The target was a NUDIX hydrolase from Alphaproteobacteria: MKKQKRRRQVAALPYWIDPHGELKLLLVTSRDTGRWVLPKGWPMKGRRLYEAAKIEAFEEAGIDGKIGKKAVGEYDYDKDGEVPCRVRVYPLSVAGLRDEWPEMDERQRQWHCPGVAADLVDERDLKALLRSTPAILDLSVDRRT

The starting antibody Fv was: VH: QVQLQESGPGLVKPSETLSLTCTVSGFSDDLYFDHWVRQAPGKGLEWLGVISDDGRTEYNTPFTSRLTISVDTSKNQFSLKLSSVTAADTAVYYCARKQLSGMDHWGQGTLVTVSS VL: EIVLTQSPDFQSVTPKEKVTITCRASQSVYELLHWYQQKPDQSPKLLIKHTSILQSGIPSRFSGSGSGTDFTLTINSLEAEDAATYYCQQSDSFPLTFGQGTKLEIK

The two are predicted to dock like this:
Amino acid sequence: MKKQKRRRQVAALPYWIDPHGELKLLLVTSRDTGRWVLPKGWPMKGRRLYEAAKIEAFEEAGIDGKIGKKAVGEYDYDKDGEVPCRVRVYPLSVAGLRDEWPEMDERQRQWHCPGVAADLVDERDLKALLRSTPAILDLSVDRRT
Amino acid sequence: QVQLQESGPGLVKPSETLSLTCTVSGFSDDLYFDHWVRQAPGKGLEWLGVISDDGRTEYNTPFTSRLTISVDTSKNQFSLKLSSVTAADTAVYYCARKQLSGMDHWGQGTLVTVSS
Amino acid sequence: EIVLTQSPDFQSVTPKEKVTITCRASQSVYELLHWYQQKPDQSPKLLIKHTSILQSGIPSRFSGSGSGTDFTLTINSLEAEDAATYYCQQSDSFPLTFGQGTKLEIK
């Protein structure tokens, strides 16, 4: 049986190092089910994938920051239970959060340590990525923002 | 499509330095980390260490004093040096690239024998 | 260091049989457990990442399950080409570690 082709999505993995040196990751609630997810959306014509991920992070979570150009992970899920998607994830060093942002009335946002963030999301590859973020950033220049 | 190939001498004398190079071909936009893994004859896989593209490393504990992994991005290469070798270091040495977006690539492996 | 213990060390099997290989971690590795296949004289090949995620191009007869400390690789209808040594590997903590291996032979 042939597997249905997965449609491309992009996501940001927003991170911040608090004053105590502890890594925090930002999650948002999905509009459809209210489950915790990364800020994500469809590719945008004329934009690189990481640029689209940064735009989605602003629209969905009010994030200002620096997006990394290299994907740190990828995961699959079925949108609305029907549309198979494959999501590329880009690291986003958060510089600030807006008090008002486009989707603020439709979504919650919360900071969590990597382990709690992994427990809150559904997808196994995404759980693995969130738990692995401290090691990824220790070995990556992008953590130094 | 990313491909990896190990190269270096297949015979090293005891107490000398084992030196290998892994050449990477192909392109990917993914963040990646490069690993060395070895396998003694008839034995299992042993992780040696990892290097990022900007040169940050982690080494397996028994090797921290004699293992150096380095990267030369201008040549698309990363390298292994293991000093003060003994017969216990005889193994097939593999280089591998792990791309965090879900791809995993291995070289063919190269046998290095430590013998007088 | 996290020790991974596989069972069995060796199994001689008939084609079409279901094969189960287990991997037990000395502490929780959560979902960060992977399975590799190594055929004779070949490099290891990633079969399954993150406990249960089948890699592209790997036949659907392979599956993985488990969590925490107890993990299982299953081959639902063994093919002759599946004769190989299988390794689990954890990526929860440095140093990265492999299980000791499980060798499958065809009768």

All structures and effects on binding described here came from computation, and none was measured in an experiment.

The first mutant was heavy R56->W / light E31->L (numbered sequentially along each chain). Heavy R56, in CDR-H2, lay against target L139. Light E31, in CDR-L1, contacted target R124, K127 and A128, hydrogen-bonded to the A128 backbone and formed a salt bridge with R131. The mutant was predicted to bind far more weakly than the start, which remained the running best. No reliable complex emerged. Losing a carboxylate beside a basic helix was a plausible cause, though the bulky tryptophan could also have contributed.

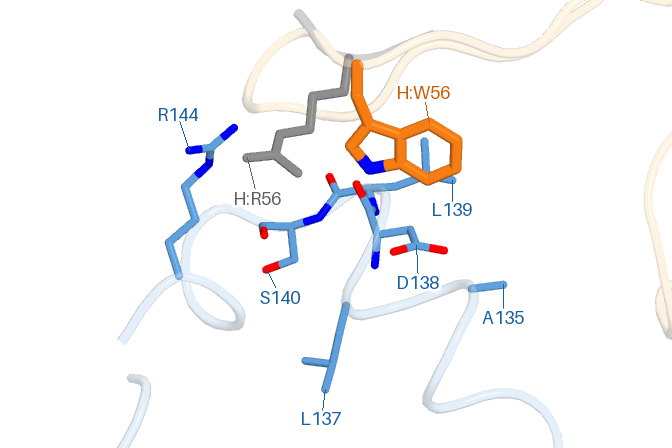
Heavy R56->W is overlaid on the earlier pose near target D138, L139 and S140, with the old side chain gray, the new one orange and target residues blue. In every panel, a dashed line is a polar contact in that particular model; the discussion ignores those that don't recur across predictions.

Light I53->N changed a CDR-L2 residue that only grazed target R124 and D125. This mutant was predicted to bind more tightly and became the running best. The asparagine hydrogen-bonded to target D125, while light K49 lost its salt bridge to the same aspartate. An amide probably suited this charged patch better than a hydrocarbon side chain.

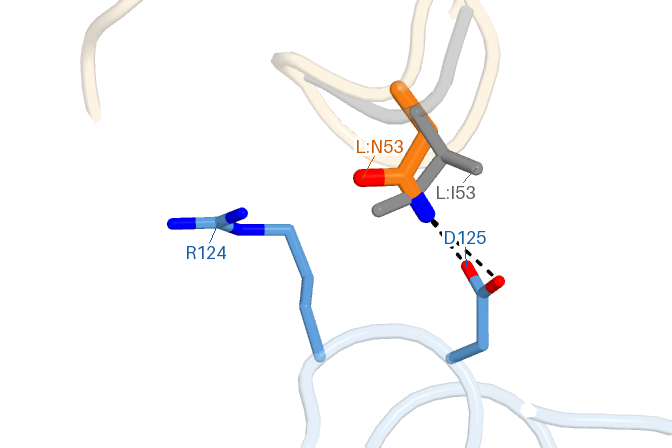
Light I53->N is shown with target R124 and D125.

Next came heavy T57->R / light T51->A, at CDR-H2 and CDR-L2 positions that brushed target L139 and R124, respectively. The pair was expected to be a much weaker binder and was dropped. The arginine found no stable partner, and the alanine stayed marginal. The binder also shifted, and heavy F33 lost target I136, though the local contacts did not explain why.

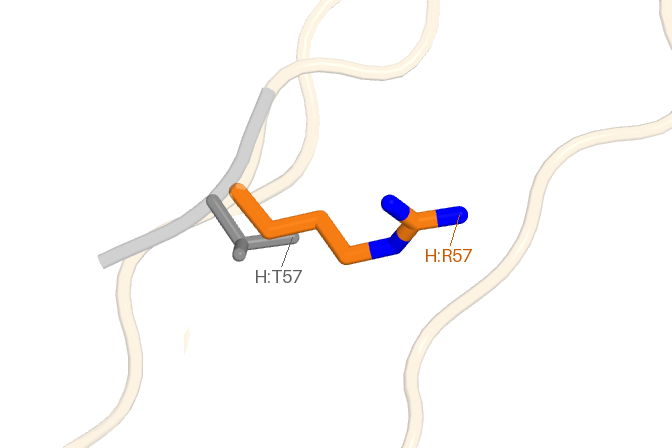
Heavy T57->R is shown, with no target residue near enough to draw.

Heavy S101->L replaced a CDR-H3 serine that had no consistent contact with the target. It was predicted to bind more weakly than the running best, so the serine stayed. The leucine rested on target P134, A135 and D138, but in a different binding orientation. The added packing may have come at the expense of the overall fit.

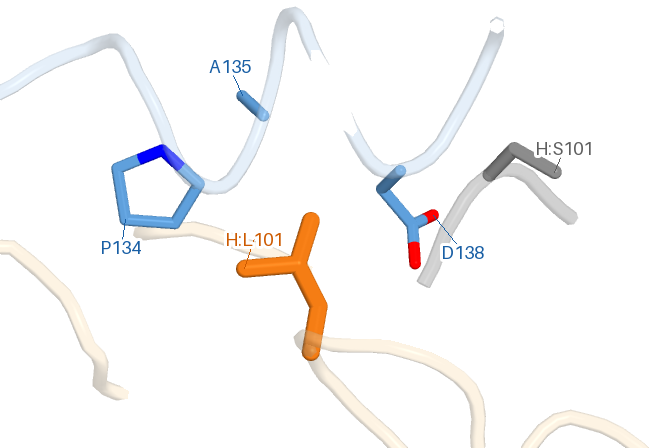
Heavy S101->L appears with target P134, A135 and D138, the old binder overlaid on the new pose.

In CDR-H1, heavy L31->I altered a leucine that touched target K70, V72 and S140 and shared a backbone-to-backbone hydrogen bond with A71. Predicted binding was essentially unchanged, and the running best kept its leucine. Isoleucine preserved the hydrogen bond and sat against target A71 and V72, which suggested that either aliphatic shape could serve here.

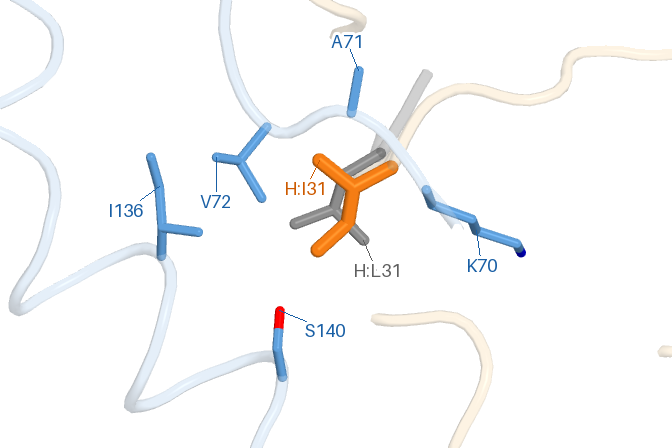
Heavy L31->I is shown among target K70, A71, V72 and S140.

Heavy L31->I / heavy S101->L combined those replacements, changing both the leucine beside target K70 and V72 and the unengaged serine. A far weaker binder was expected, and the pair was discarded. The complex could not be modelled with confidence. Since isoleucine alone had been neutral and leucine alone less harmful, the changes seemed to compound each other.

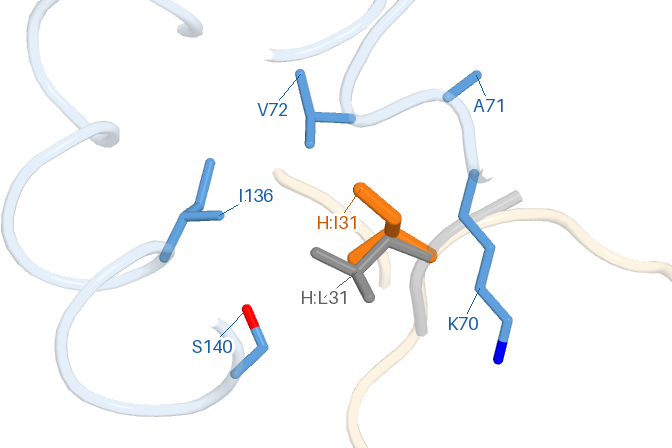
Heavy L31->I is overlaid on the earlier pose near target K70, A71 and V72.

In heavy F33->Y / heavy L100->F, the original CDR-H1 phenylalanine contacted target I136, L139 and S140, and the CDR-H3 leucine contacted target V72 and G73. This mutant was predicted to bind much more weakly and was not kept. The tyrosine hydrogen-bonded to the target I136 backbone and retained L139, while the new phenylalanine spread across target A71 through E74. Those contacts did not account for the loss, although a partly buried hydroxyl or an oversized ring might have been costly.

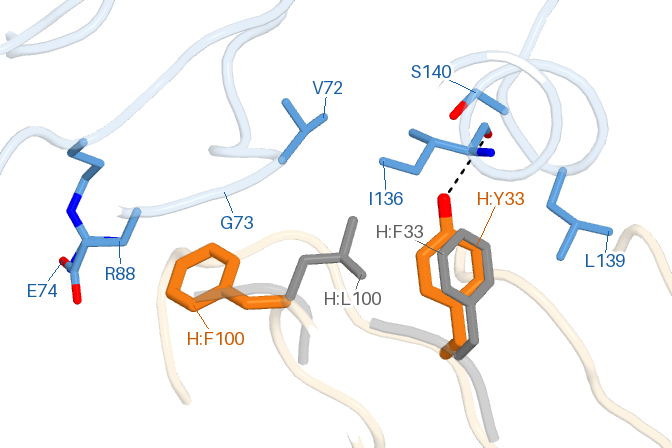
Heavy F33->Y / heavy L100->F is shown with target V72, G73, E74, I136 and L139.

Heavy D53->N / heavy G102->H changed a CDR-H2 aspartate paired with target K70 and a CDR-H3 glycine with no steady partner. The result was expected to be a far weaker binder, leaving the running best in place. The salt bridge vanished, and the histidine merely skimmed target D138. As the binder moved, heavy L31 lost its hydrogen bond to target A71 and its packing on V72, and heavy F33 lost target I136. Either the missing charge or reduced loop flexibility could have been responsible.

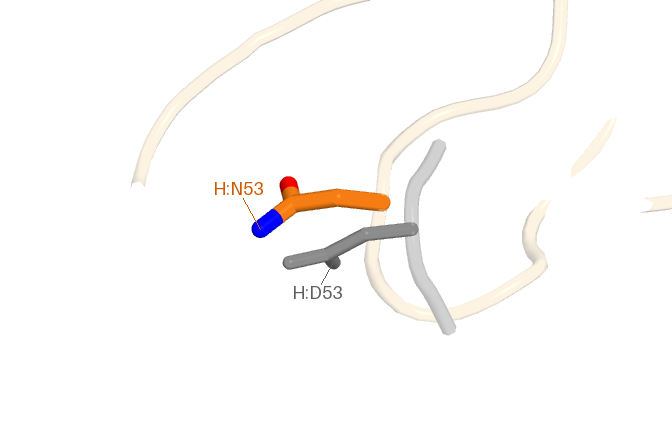
Heavy D53->N is shown with the old binder overlaid on the new pose and no target residue within drawing range.

Heavy R56->Y / heavy S101->K followed. In the running best, the arginine lay on target L139 and formed a salt bridge with D142, while the serine remained unengaged. The mutant was predicted to bind far more weakly and was set aside. With no dependable pose, the cause was uncertain. The lost ion pair was one candidate, and a lysine brought toward a largely basic site was another.

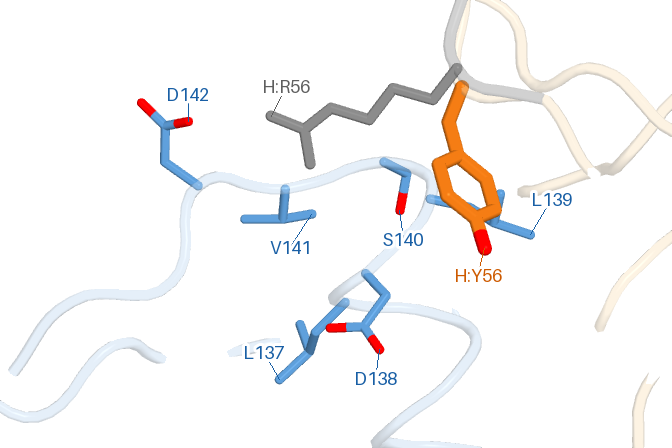
Heavy R56->Y is overlaid on the earlier pose near target D138, L139 and D142.

The single replacement heavy D30->S changed the CDR-H1 aspartate that formed a salt bridge with target R88. It was expected to give a much weaker binder, and the aspartate was retained. The antibody could no longer be placed reliably, probably because a short, neutral serine could not replace the ion pair.

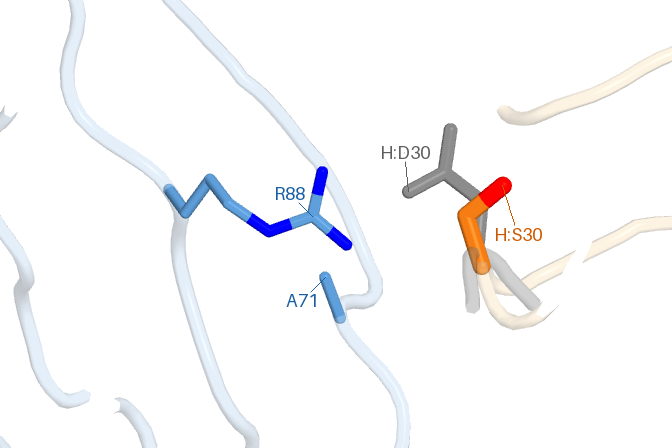
Heavy D30->S is overlaid on the earlier pose beside target A71 and R88.

Heavy D30->Q put a longer polar side chain at that same position opposite target R88. This mutant was also predicted to bind far more weakly and was dropped. Again there was no trustworthy complex. Glutamine offered reach and hydrogen bonding, so the negative charge was the likeliest missing ingredient.

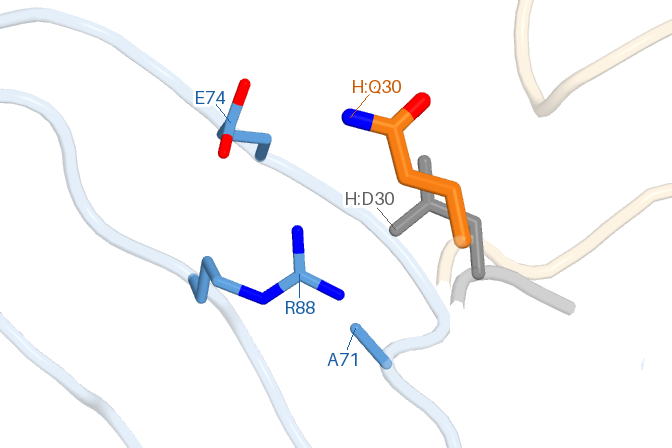
Heavy D30->Q is overlaid on the earlier pose beside target A71, E74 and R88.

Heavy L31->I / heavy S52->T changed the leucine alongside target K70 through V72, plus a CDR-H2 serine that touched target L139 and hydrogen-bonded to its backbone. Compared with the running best, it was expected to be a far weaker binder, and neither replacement was kept. The binder slid, neither new residue held a contact, and heavy L100 lost target V72. Because isoleucine alone had been tolerated, the threonine's extra methyl group was suspect, either by itself or in this combination.

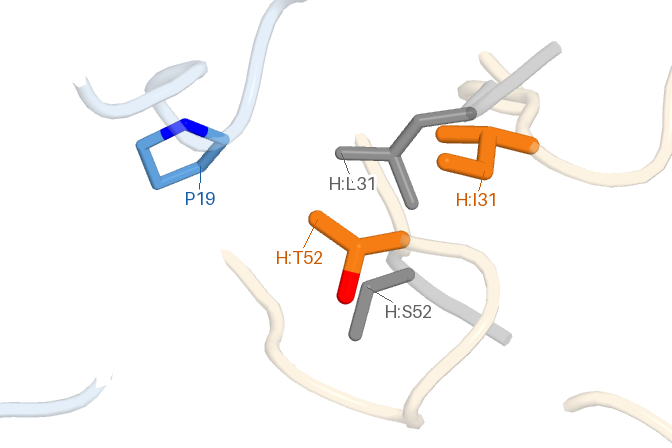
Heavy L31->I / heavy S52->T appears with target P19, the old binder overlaid on the new pose.

In heavy D54->S / heavy L100->I, the CDR-H2 aspartate had only brushed target L139 and S140, while the leucine rested on target V72 and G73. The mutant was predicted to bind more tightly, so both replacements joined light N53 in the running best. The serine remained peripheral, and the isoleucine contacted target V72, G73 and E74. A better aliphatic fit or removal of an unpaired charge may have helped, but the two were not tested separately.

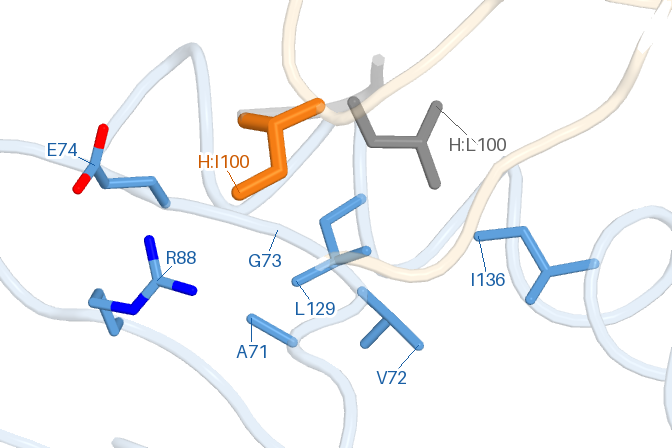
Heavy L100->I is shown with target V72, G73 and E74.

Heavy R56->S / light E31->Y came next. The arginine now hydrogen-bonded to the target D138 backbone and lay on L139, and the glutamate still engaged target R124, K127, A128 and R131. This pair was predicted to bind much more weakly and was rejected. No convincing pose remained. As with leucine at light 31, loss of the salt bridge to target R131 was a reasonable explanation, but heavy 56 had again changed alongside it.

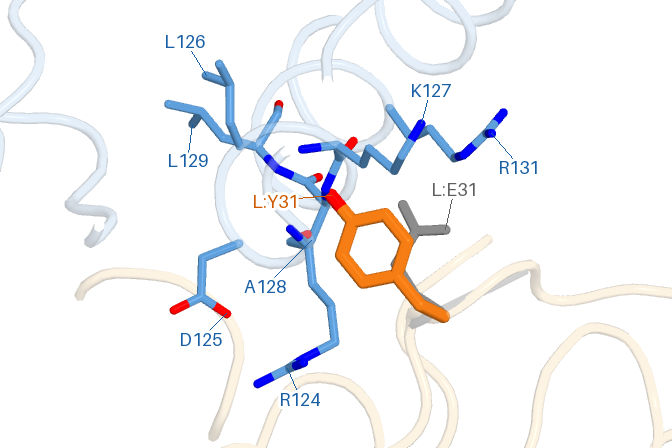
Light E31->Y is overlaid on the earlier pose near target R124, K127, A128 and R131.

Heavy D30->S was then tried on the updated running best, where the aspartate still paired with target R88. Once more a far weaker binder was expected, and the aspartate stayed. The binding mode was unresolved, suggesting that gains elsewhere had not made this salt bridge dispensable.

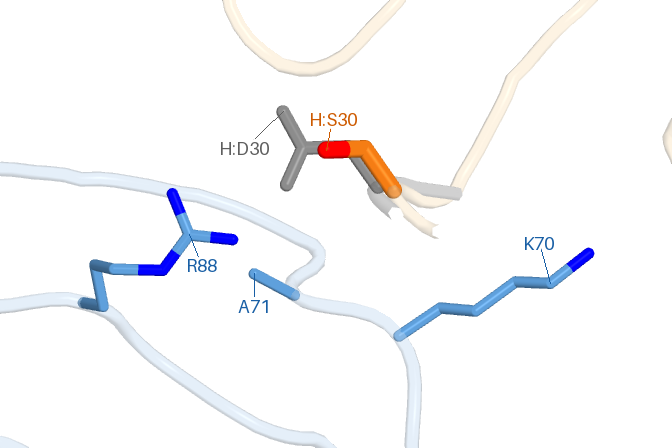
Heavy D30->S is overlaid on the earlier pose near target K70, A71 and R88.

Heavy L31->Y / heavy I100->R replaced residues along the same stretch of target. The leucine touched target K70 and V72 and bonded to the A71 backbone, and the isoleucine covered target V72 through E74. The mutant was predicted to bind far more weakly and went no further. It yielded no reliable structure, but larger, more polar side chains may have fitted poorly around target V72.

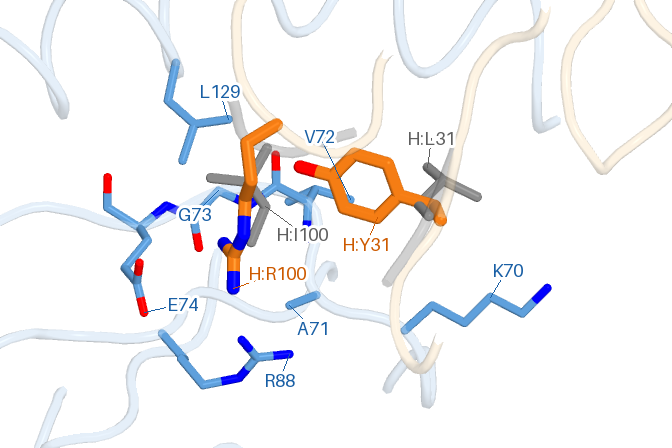
Heavy L31->Y / heavy I100->R is overlaid on the earlier pose with target K70 through E74 and R88.

Heavy R56->N / heavy S101->D changed the arginine contacting target D138 and L139, together with the unengaged CDR-H3 serine. This mutant was expected to be a stronger binder and became the running best. The asparagine lay against target L139 and hydrogen-bonded to its backbone, and heavy S54 gained a hydrogen bond to the target S140 backbone. The aspartate made no lasting contact. Better backbone recognition by CDR-H2 or longer-range attraction to the basic site could have explained the gain, and neither replacement was isolated.

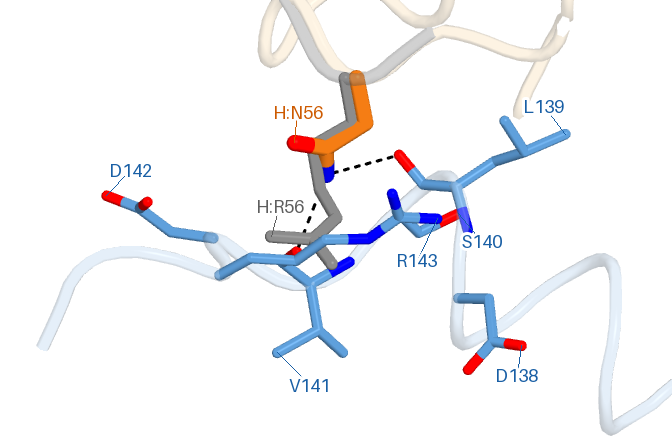
Heavy R56->N is shown with target D138, L139 and S140.

The overall best design carried heavy D54->S / heavy R56->N / heavy L100->I / heavy S101->D / light I53->N and was predicted to bind far more tightly than the start.

Its sequence was: VH: QVQLQESGPGLVKPSETLSLTCTVSGFSDDLYFDHWVRQAPGKGLEWLGVISDSGNTEYNTPFTSRLTISVDTSKNQFSLKLSSVTAADTAVYYCARKQIDGMDHWGQGTLVTVSS VL: EIVLTQSPDFQSVTPKEKVTITCRASQSVYELLHWYQQKPDQSPKLLIKHTSNLQSGIPSRFSGSGSGTDFTLTINSLEAEDAATYYCQQSDSFPLTFGQGTKLEIK

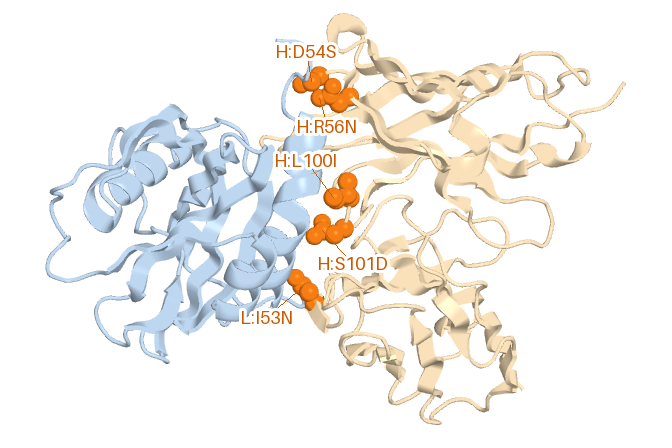
The final complex is shown with the target pale blue, the binder pale orange and side chains that differ from the start as orange spheres.

For this target, the predictions favored acidic side chains facing its basic ones: heavy D30 at target R88, heavy D53 at target K70 and light E31 at target R131. The evidence was clearest for heavy D30, the only one replaced alone. They also favored hydrophobic packing, with leucine or isoleucine at heavy 31 against target V72 and phenylalanine at heavy 33 against target I136 and L139. An aliphatic residue seemed to suit heavy 100, although it was not among the final design's main contacts.

Elsewhere, the predictions favored compact polar residues: heavy S52, S54 and N56 along the backbone of target L139 and S140, and light N53 joining light H50 at target D125. They disfavored removing the paired carboxylates, putting leucine at heavy 101, and combinations that added bulk at heavy 31, 33, 52, 57, 100 or 102, even when the larger side chains made new contacts.